# A nanobody against a cyanobacterial-group single-stranded DNA-binding protein

The target is a single-stranded DNA-binding protein from the Cyanobacteriota/Melainabacteria group.

Target sequence: MSSNNQIVLIGRIGNEVNETLRYVNGTAVSEVSLAVNRPGRNRDGERITDWVRCEFWDRQAEVLSQYAQKGGLISVAGALRIDSWEKDGQRRQKVFVRAHHFEFLGARQRHEEAAPAEAAA

Starting nanobody, numbered sequentially along the chain: QVQLQESGGGSVQPGGSLTLSCAASGYDFNSPLLGWFRQAPGKENEGVAAIAKGGIFKTYADSVKGRFTISRDNAKDTVYLRMNSLKPEDTAIYYCASPKKVNDFSPDAAYWGQGTQVTVSS

Modelled complex:
Amino acid sequence: MSSNNQIVLIGRIGNEVNETLRYVNGTAVSEVSLAVNRPGRNRDGERITDWVRCEFWDRQAEVLSQYAQKGGLISVAGALRIDSWEKDGQRRQKVFVRAHHFEFLGARQRHEEAAPAEAAA
Amino acid sequence: QVQLQESGGGSVQPGGSLTLSCAASGYDFNSPLLGWFRQAPGKENEGVAAIAKGGIFKTYADSVKGRFTISRDNAKDTVYLRMNSLKPEDTAIYYCASPKKVNDFSPDAAYWGQGTQVTVSS
């Protein structure tokens, strides 16, 4: 990359990642809805959460689909992407992080289940 | 032109083991799942297991979890089903096929083999 488009996030997985697994021209794609908390709380004492759509491809998509657990803590690094297209005369947009790296954090919180630590694709 | 060739079927006693093989050629780039389906006499087709192209994502029917293991050797374009602790209810014709959805064993695949008989006598 020759531009300064870098996103690094730590957050919790908010969805069933395996249900998002699909194939585009034979390449695996999956999505994580990542819950990223803002510092502090709102006036009702609740945390403020930004939900960031993260897209993973190929090997990483399969790894996340197999091993990701809702509520699990992960780090994600990638680039911000905005895809636009037209469908039925309507402009559509998707804003997401195109991830190139992730790591499972807090791996022993529920079970001693072995999941591979995942580096870059 | 996908071709799927099953092998490894046979007769075993309850508690026995078999390994089925599915050799694939011309595998559809846009349907990167391969799986096993089975049909017992007088019953509808049932999905057994499926494995994704990368060999990491796998899914199993509840009835075979812990007993059956799906694997894949991409150098040989072959998918295997290792069947342990076989029961009489596993008796069926086993088909290799390309399921349409990752988490759904629907037999709406465009390609499937001729099948291989597995018989567990009791």

Every structure and binding outcome here is a computer prediction, not a measurement.

1. The variant with F to I at position 29, N to L at 30 and A to I at 52 is a weaker predicted binder than the starting design, our template. Binder F29 has no steady contact, N30 grazes target N25 and G26, and A52 grazes target Y23 and E62. The variant has no reliable pose, so we cannot read its contacts or single out a change.

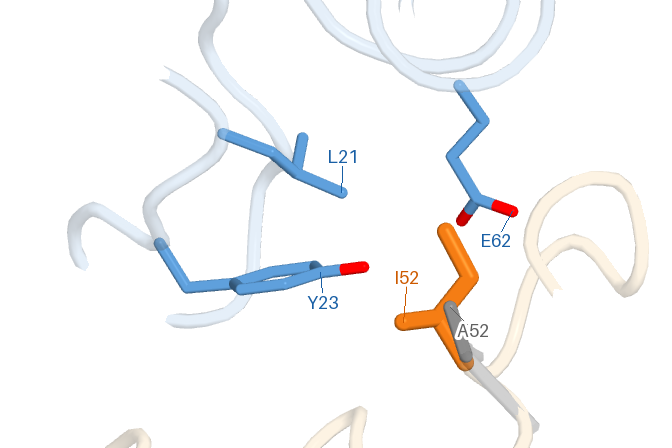
A to I at position 52, overlaid on the template's pose near target L21, Y23 and E62, with the old side chain gray, the new one orange and target residues blue. Each close-up shows one of several predicted models, with close polar atoms joined by dashes; only those that persist from model to model count as bonds in the text.

2. With G to S at position 55, F to Q at 57 and K to R at 58, predicted association is disfavored relative to the template. Binder F57 packs against target N18, L21, E62, S65 and Q66. Its backbone hydrogen-bonds to E62, and that of binder K58 to Q66. Losing this well-surrounded ring is a plausible cause, but the other changes may contribute, and no dependable pose emerges.

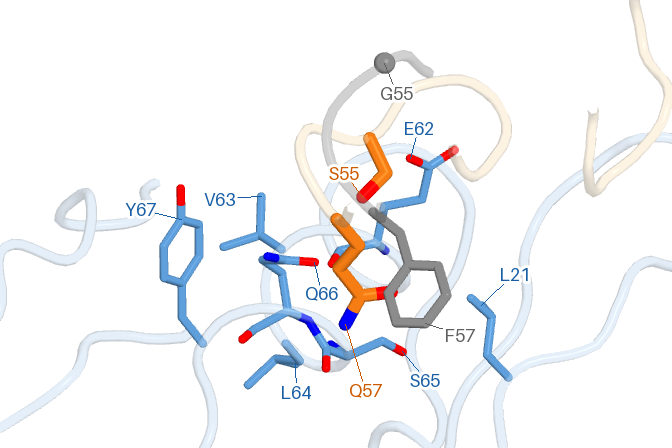
F to Q at position 57 and G to S at 55, overlaid on the template's pose near target L21, E62, S65 and Q66.

3. Changing N to Y at position 30, F to Q at 57 and N to L at 103 seems to hurt predicted binding. Binder N30 and N103 make only glancing contacts, the latter with target N18 and E19. This candidate also cannot be placed reliably. It shares Q57 with the previous one, which casts suspicion on that change without isolating it.

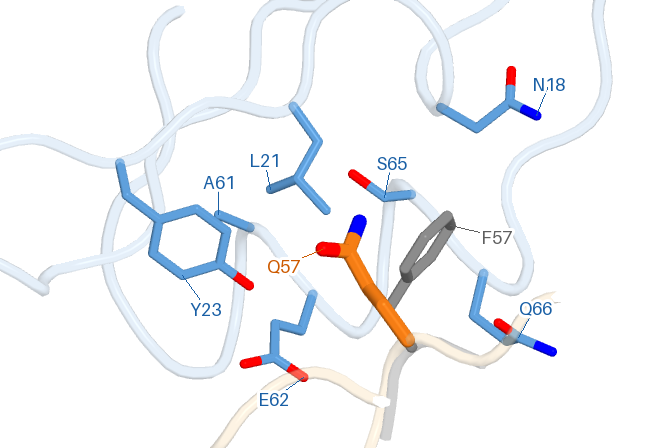
F to Q at position 57, overlaid on the template's pose near target N18, L21, E62, S65 and Q66.

4. G to E at position 54, F to N at 57 and N to P at 103 give what is predicted to be a poorer binder than the template. Binder G54 hydrogen-bonds through its backbone to target E62, so a glutamate here could bring like charges together. The ring at 57 is also gone. With the pose unresolved, both explanations remain guesses.

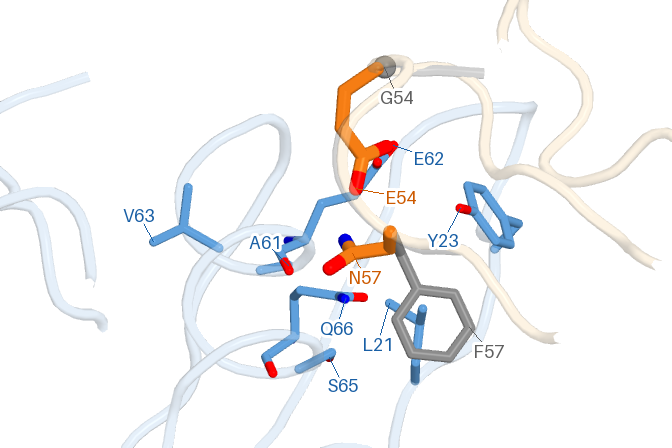
F to N at position 57 and G to E at 54, overlaid on the template's pose near target L21, E62, S65 and Q66.

5. The variant with only F to V at position 57 is a weaker predicted binder than the template, and has no trustworthy pose. Now we can attribute the effect to one position. Valine is hydrophobic but short, and probably cannot span the surface from target L21 to Q66 as phenylalanine does.

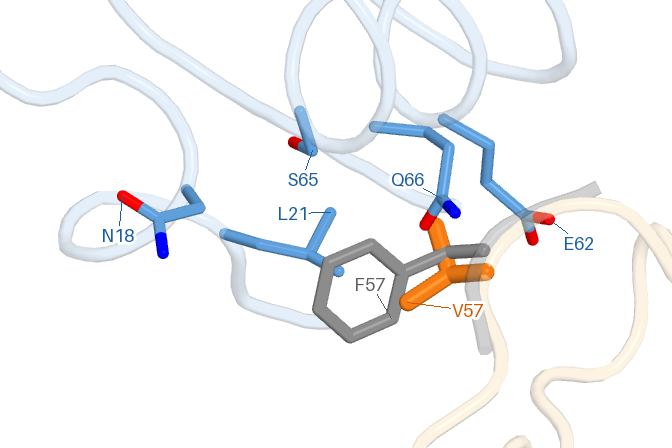
F to V at position 57, with target N18, L21, E62, S65 and Q66.

6. For the candidate carrying F to V at position 57, K to R at 100 and V to I at 102, computed association is less favorable than the template's. Binder K100 has no lasting contact, while V102 rests against target L21 and Y23. The pose is again uncertain. V57 is already unfavorable alone, so we learn only that these conservative CDR3 changes do not rescue it.

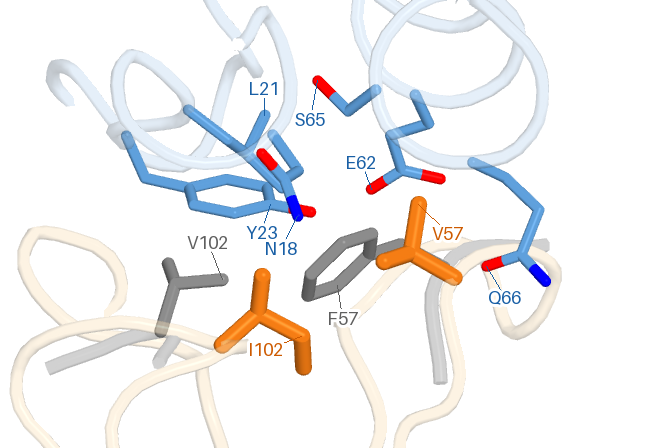
F to V at position 57 and V to I at 102, with target N18, L21, Y23, E62, S65 and Q66.

7. Changing F to L at position 57 appears to hurt modelled binding, and leaves no settled pose. Leucine reaches farther than valine and is still nonpolar. The patch around target L21, S65 and Q66 therefore seems to need more than hydrophobicity, perhaps the breadth and flatness of an aromatic ring.

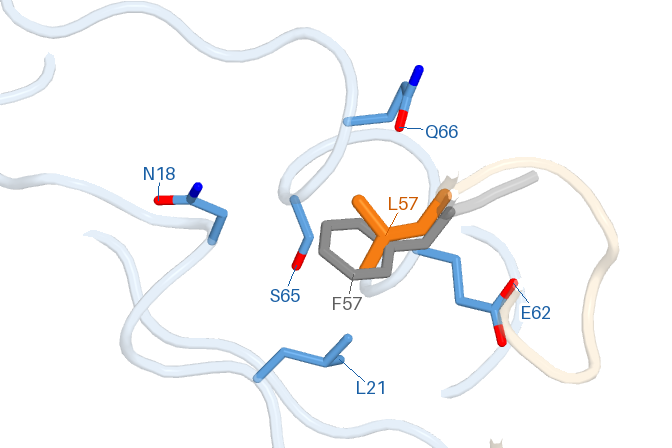
F to L at position 57, with target N18, L21, E62, S65 and Q66.

8. A to Q at position 52, G to L at 54 and N to Y at 103 likely make a poorer binder than the template, by prediction. All three enlarge residues close to the target, and binder G54 supplies a backbone hydrogen bond to target E62. Crowding is conceivable, but without a credible pose the contacts cannot explain the result.

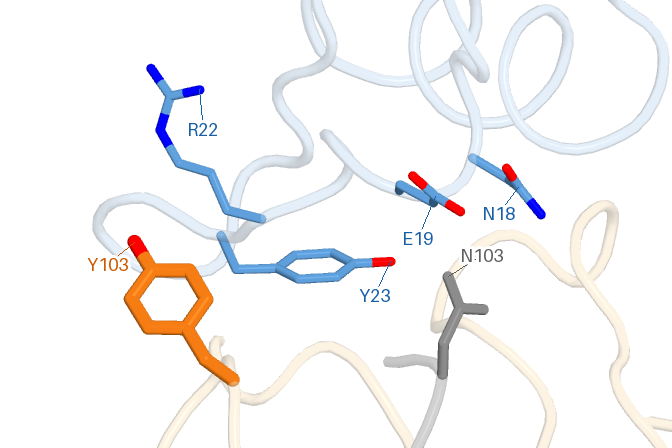
N to Y at position 103, overlaid on the template's pose near target N18, E19, R22 and Y23.

9. The A to H variant at position 52 is predicted to bind more weakly than the template. Binder A52 only brushes target Y23 and E62, and the variant cannot be positioned with confidence. Notice that light contact need not mean spare room: an imidazole ring may not fit where a methyl group does.

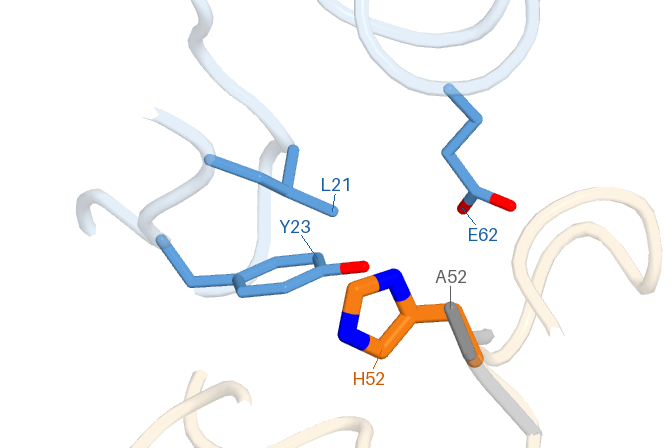
A to H at position 52, overlaid on the template's pose near target L21, Y23 and E62.

10. With A to Y at position 52, modelled association is disfavored relative to the template. No reliable pose shows tyrosine building on alanine's light contacts with target Y23 and E62. Candidates with I, Q, H and Y here have all lost ground, the last two as single changes, which suggests a limit on size.

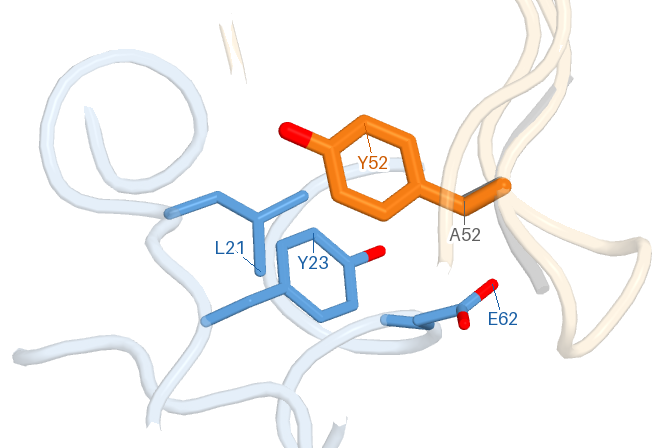
A to Y at position 52, overlaid on the template's pose near target L21, Y23 and E62.

11. Changing G to I at position 55 seems to hurt predicted binding, and the pose becomes uncertain. Binder G55 hardly meets target E62, so lost contacts explain little. Glycine allows backbone angles that branched isoleucine resists, and CDR2 may depend on that freedom.

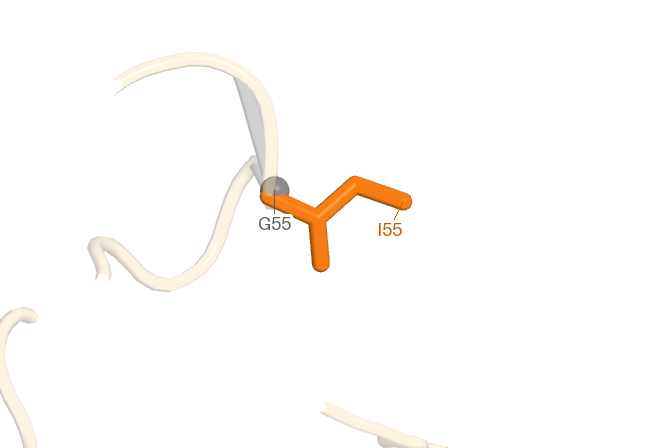
G to I at position 55, with no target residue close enough to be drawn.

12. K to F at position 53 yields an expected poorer binder than the template, with no dependable pose. Binder K53 lies lightly against target Y23, G26 and E62. Phenylalanine removes a positive charge near an acidic residue and stiffens the side chain, and either could matter.

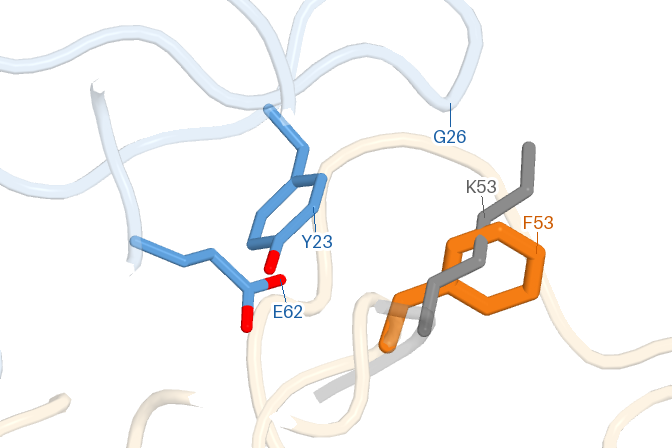
K to F at position 53, with target Y23, G26 and E62.

13. The G to F variant at position 54 is a stronger predicted binder than the template. Binder F54 keeps the backbone hydrogen bond to target E62 and adds packing against D58, R59 and E62. Even charged residues have nonpolar stretches on which a ring can rest. Elsewhere, binder L33 now packs against target Y23, A52 packs against E62, and the K53 backbone hydrogen-bonds to E62, suggesting a closer overall fit. Earlier candidates with E or L at 54 carried other changes, so they do not establish that a ring is required. This candidate becomes the template.

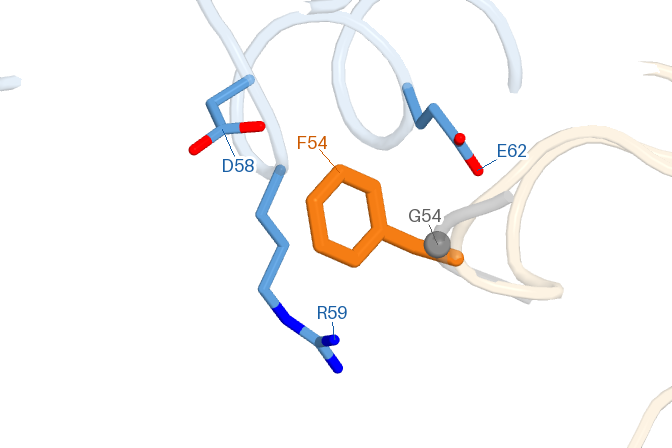
G to F at position 54, with target D58, R59 and E62.

14. For the binder carrying P to I at position 32, predicted association is disfavored relative to the new template. Binder P32 packs against target Y23, whereas I32 makes no consistent contact. Proline often sits well against aromatic rings and also restrains its loop, so either property may be missed. The template keeps P32.

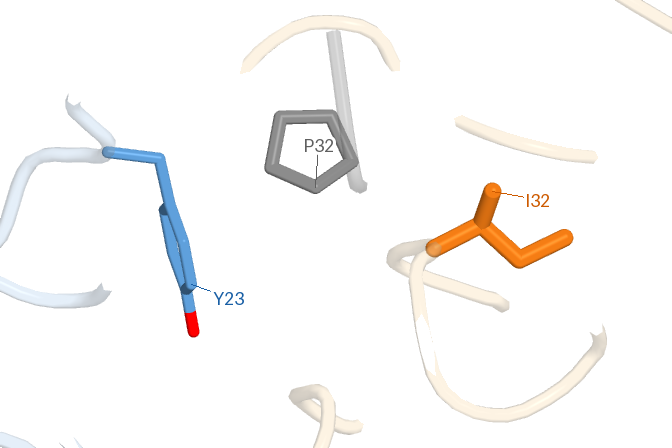
P to I at position 32, with target Y23.

15. Changing L to P at position 33, A to G at 52 and K to R at 53 seems to help predicted binding. Binder P33 retains the packing on target Y23, although P32 loses its own. G52 only skims Y23 and E62, giving up alanine's packing on E62. Like the template's lysine, R53 packs against Y23, hydrogen-bonds to the G26 backbone and bonds through its own backbone to E62. It adds a backbone hydrogen bond to Y23 and a salt bridge with target D58. Arginine's reach is an attractive explanation, but no change is tested alone. All three enter the template.

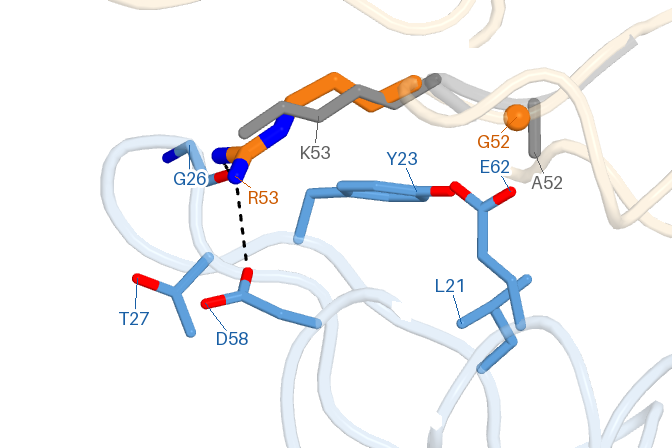
K to R at position 53 and A to G at 52, with target L21, Y23, G26, T27, D58 and E62.

16. G to Q at position 52 is predicted to give a far poorer binder than the template. The light contacts of binder G52 with target Y23 and E62 give way to a model with no reliable pose. This single change supports the inference that 52 has little room, and the template keeps glycine.

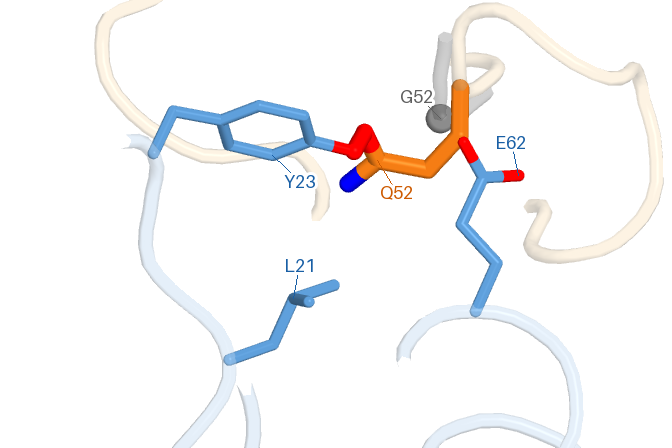
G to Q at position 52, with target L21, Y23 and E62.

The best design is candidate 15, carrying P33, G52, R53 and F54. Its predicted binding is far better than the starting design's, though confidence in the modelled interface is only moderate.

Final sequence: QVQLQESGGGSVQPGGSLTLSCAASGYDFNSPPLGWFRQAPGKENEGVAAIGRFGIFKTYADSVKGRFTISRDNAKDTVYLRMNSLKPEDTAIYYCASPKKVNDFSPDAAYWGQGTQVTVSS

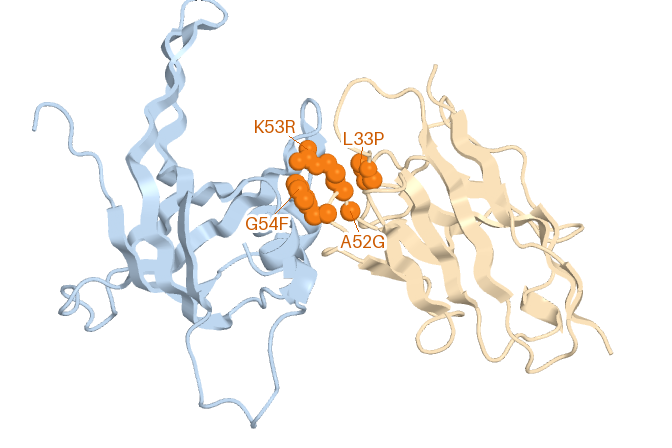
The final complex, with the target pale blue, the binder pale orange and side chains that differ from the start shown as orange spheres.

The predictions favor a binder whose CDR2 lies along the target helix around E62, with backbone hydrogen bonds from binder positions 53, 54, 56 and 57 to E62, and from 58 to Q66. They favor phenylalanine at 54 against target D58 and R59, and at 57 against N18, L21, S65 and Q66. Between these rings, binder I56 supplies nonpolar packing on target R59, E62, V63 and A119. A long, positive side chain suits 53, where arginine reaches target D58.

Around that core, binder P33, R53 and V102 pack against target Y23, F29 rests on G26, and N103 hydrogen-bonds to the N18 backbone, though the value of each contact is not isolated. The predictions favor keeping 52 small, 55 glycine and 32 proline. They argue against bulk at 52, phenylalanine at 53, and smaller aliphatic or, less certainly, polar replacements for the ring at 57.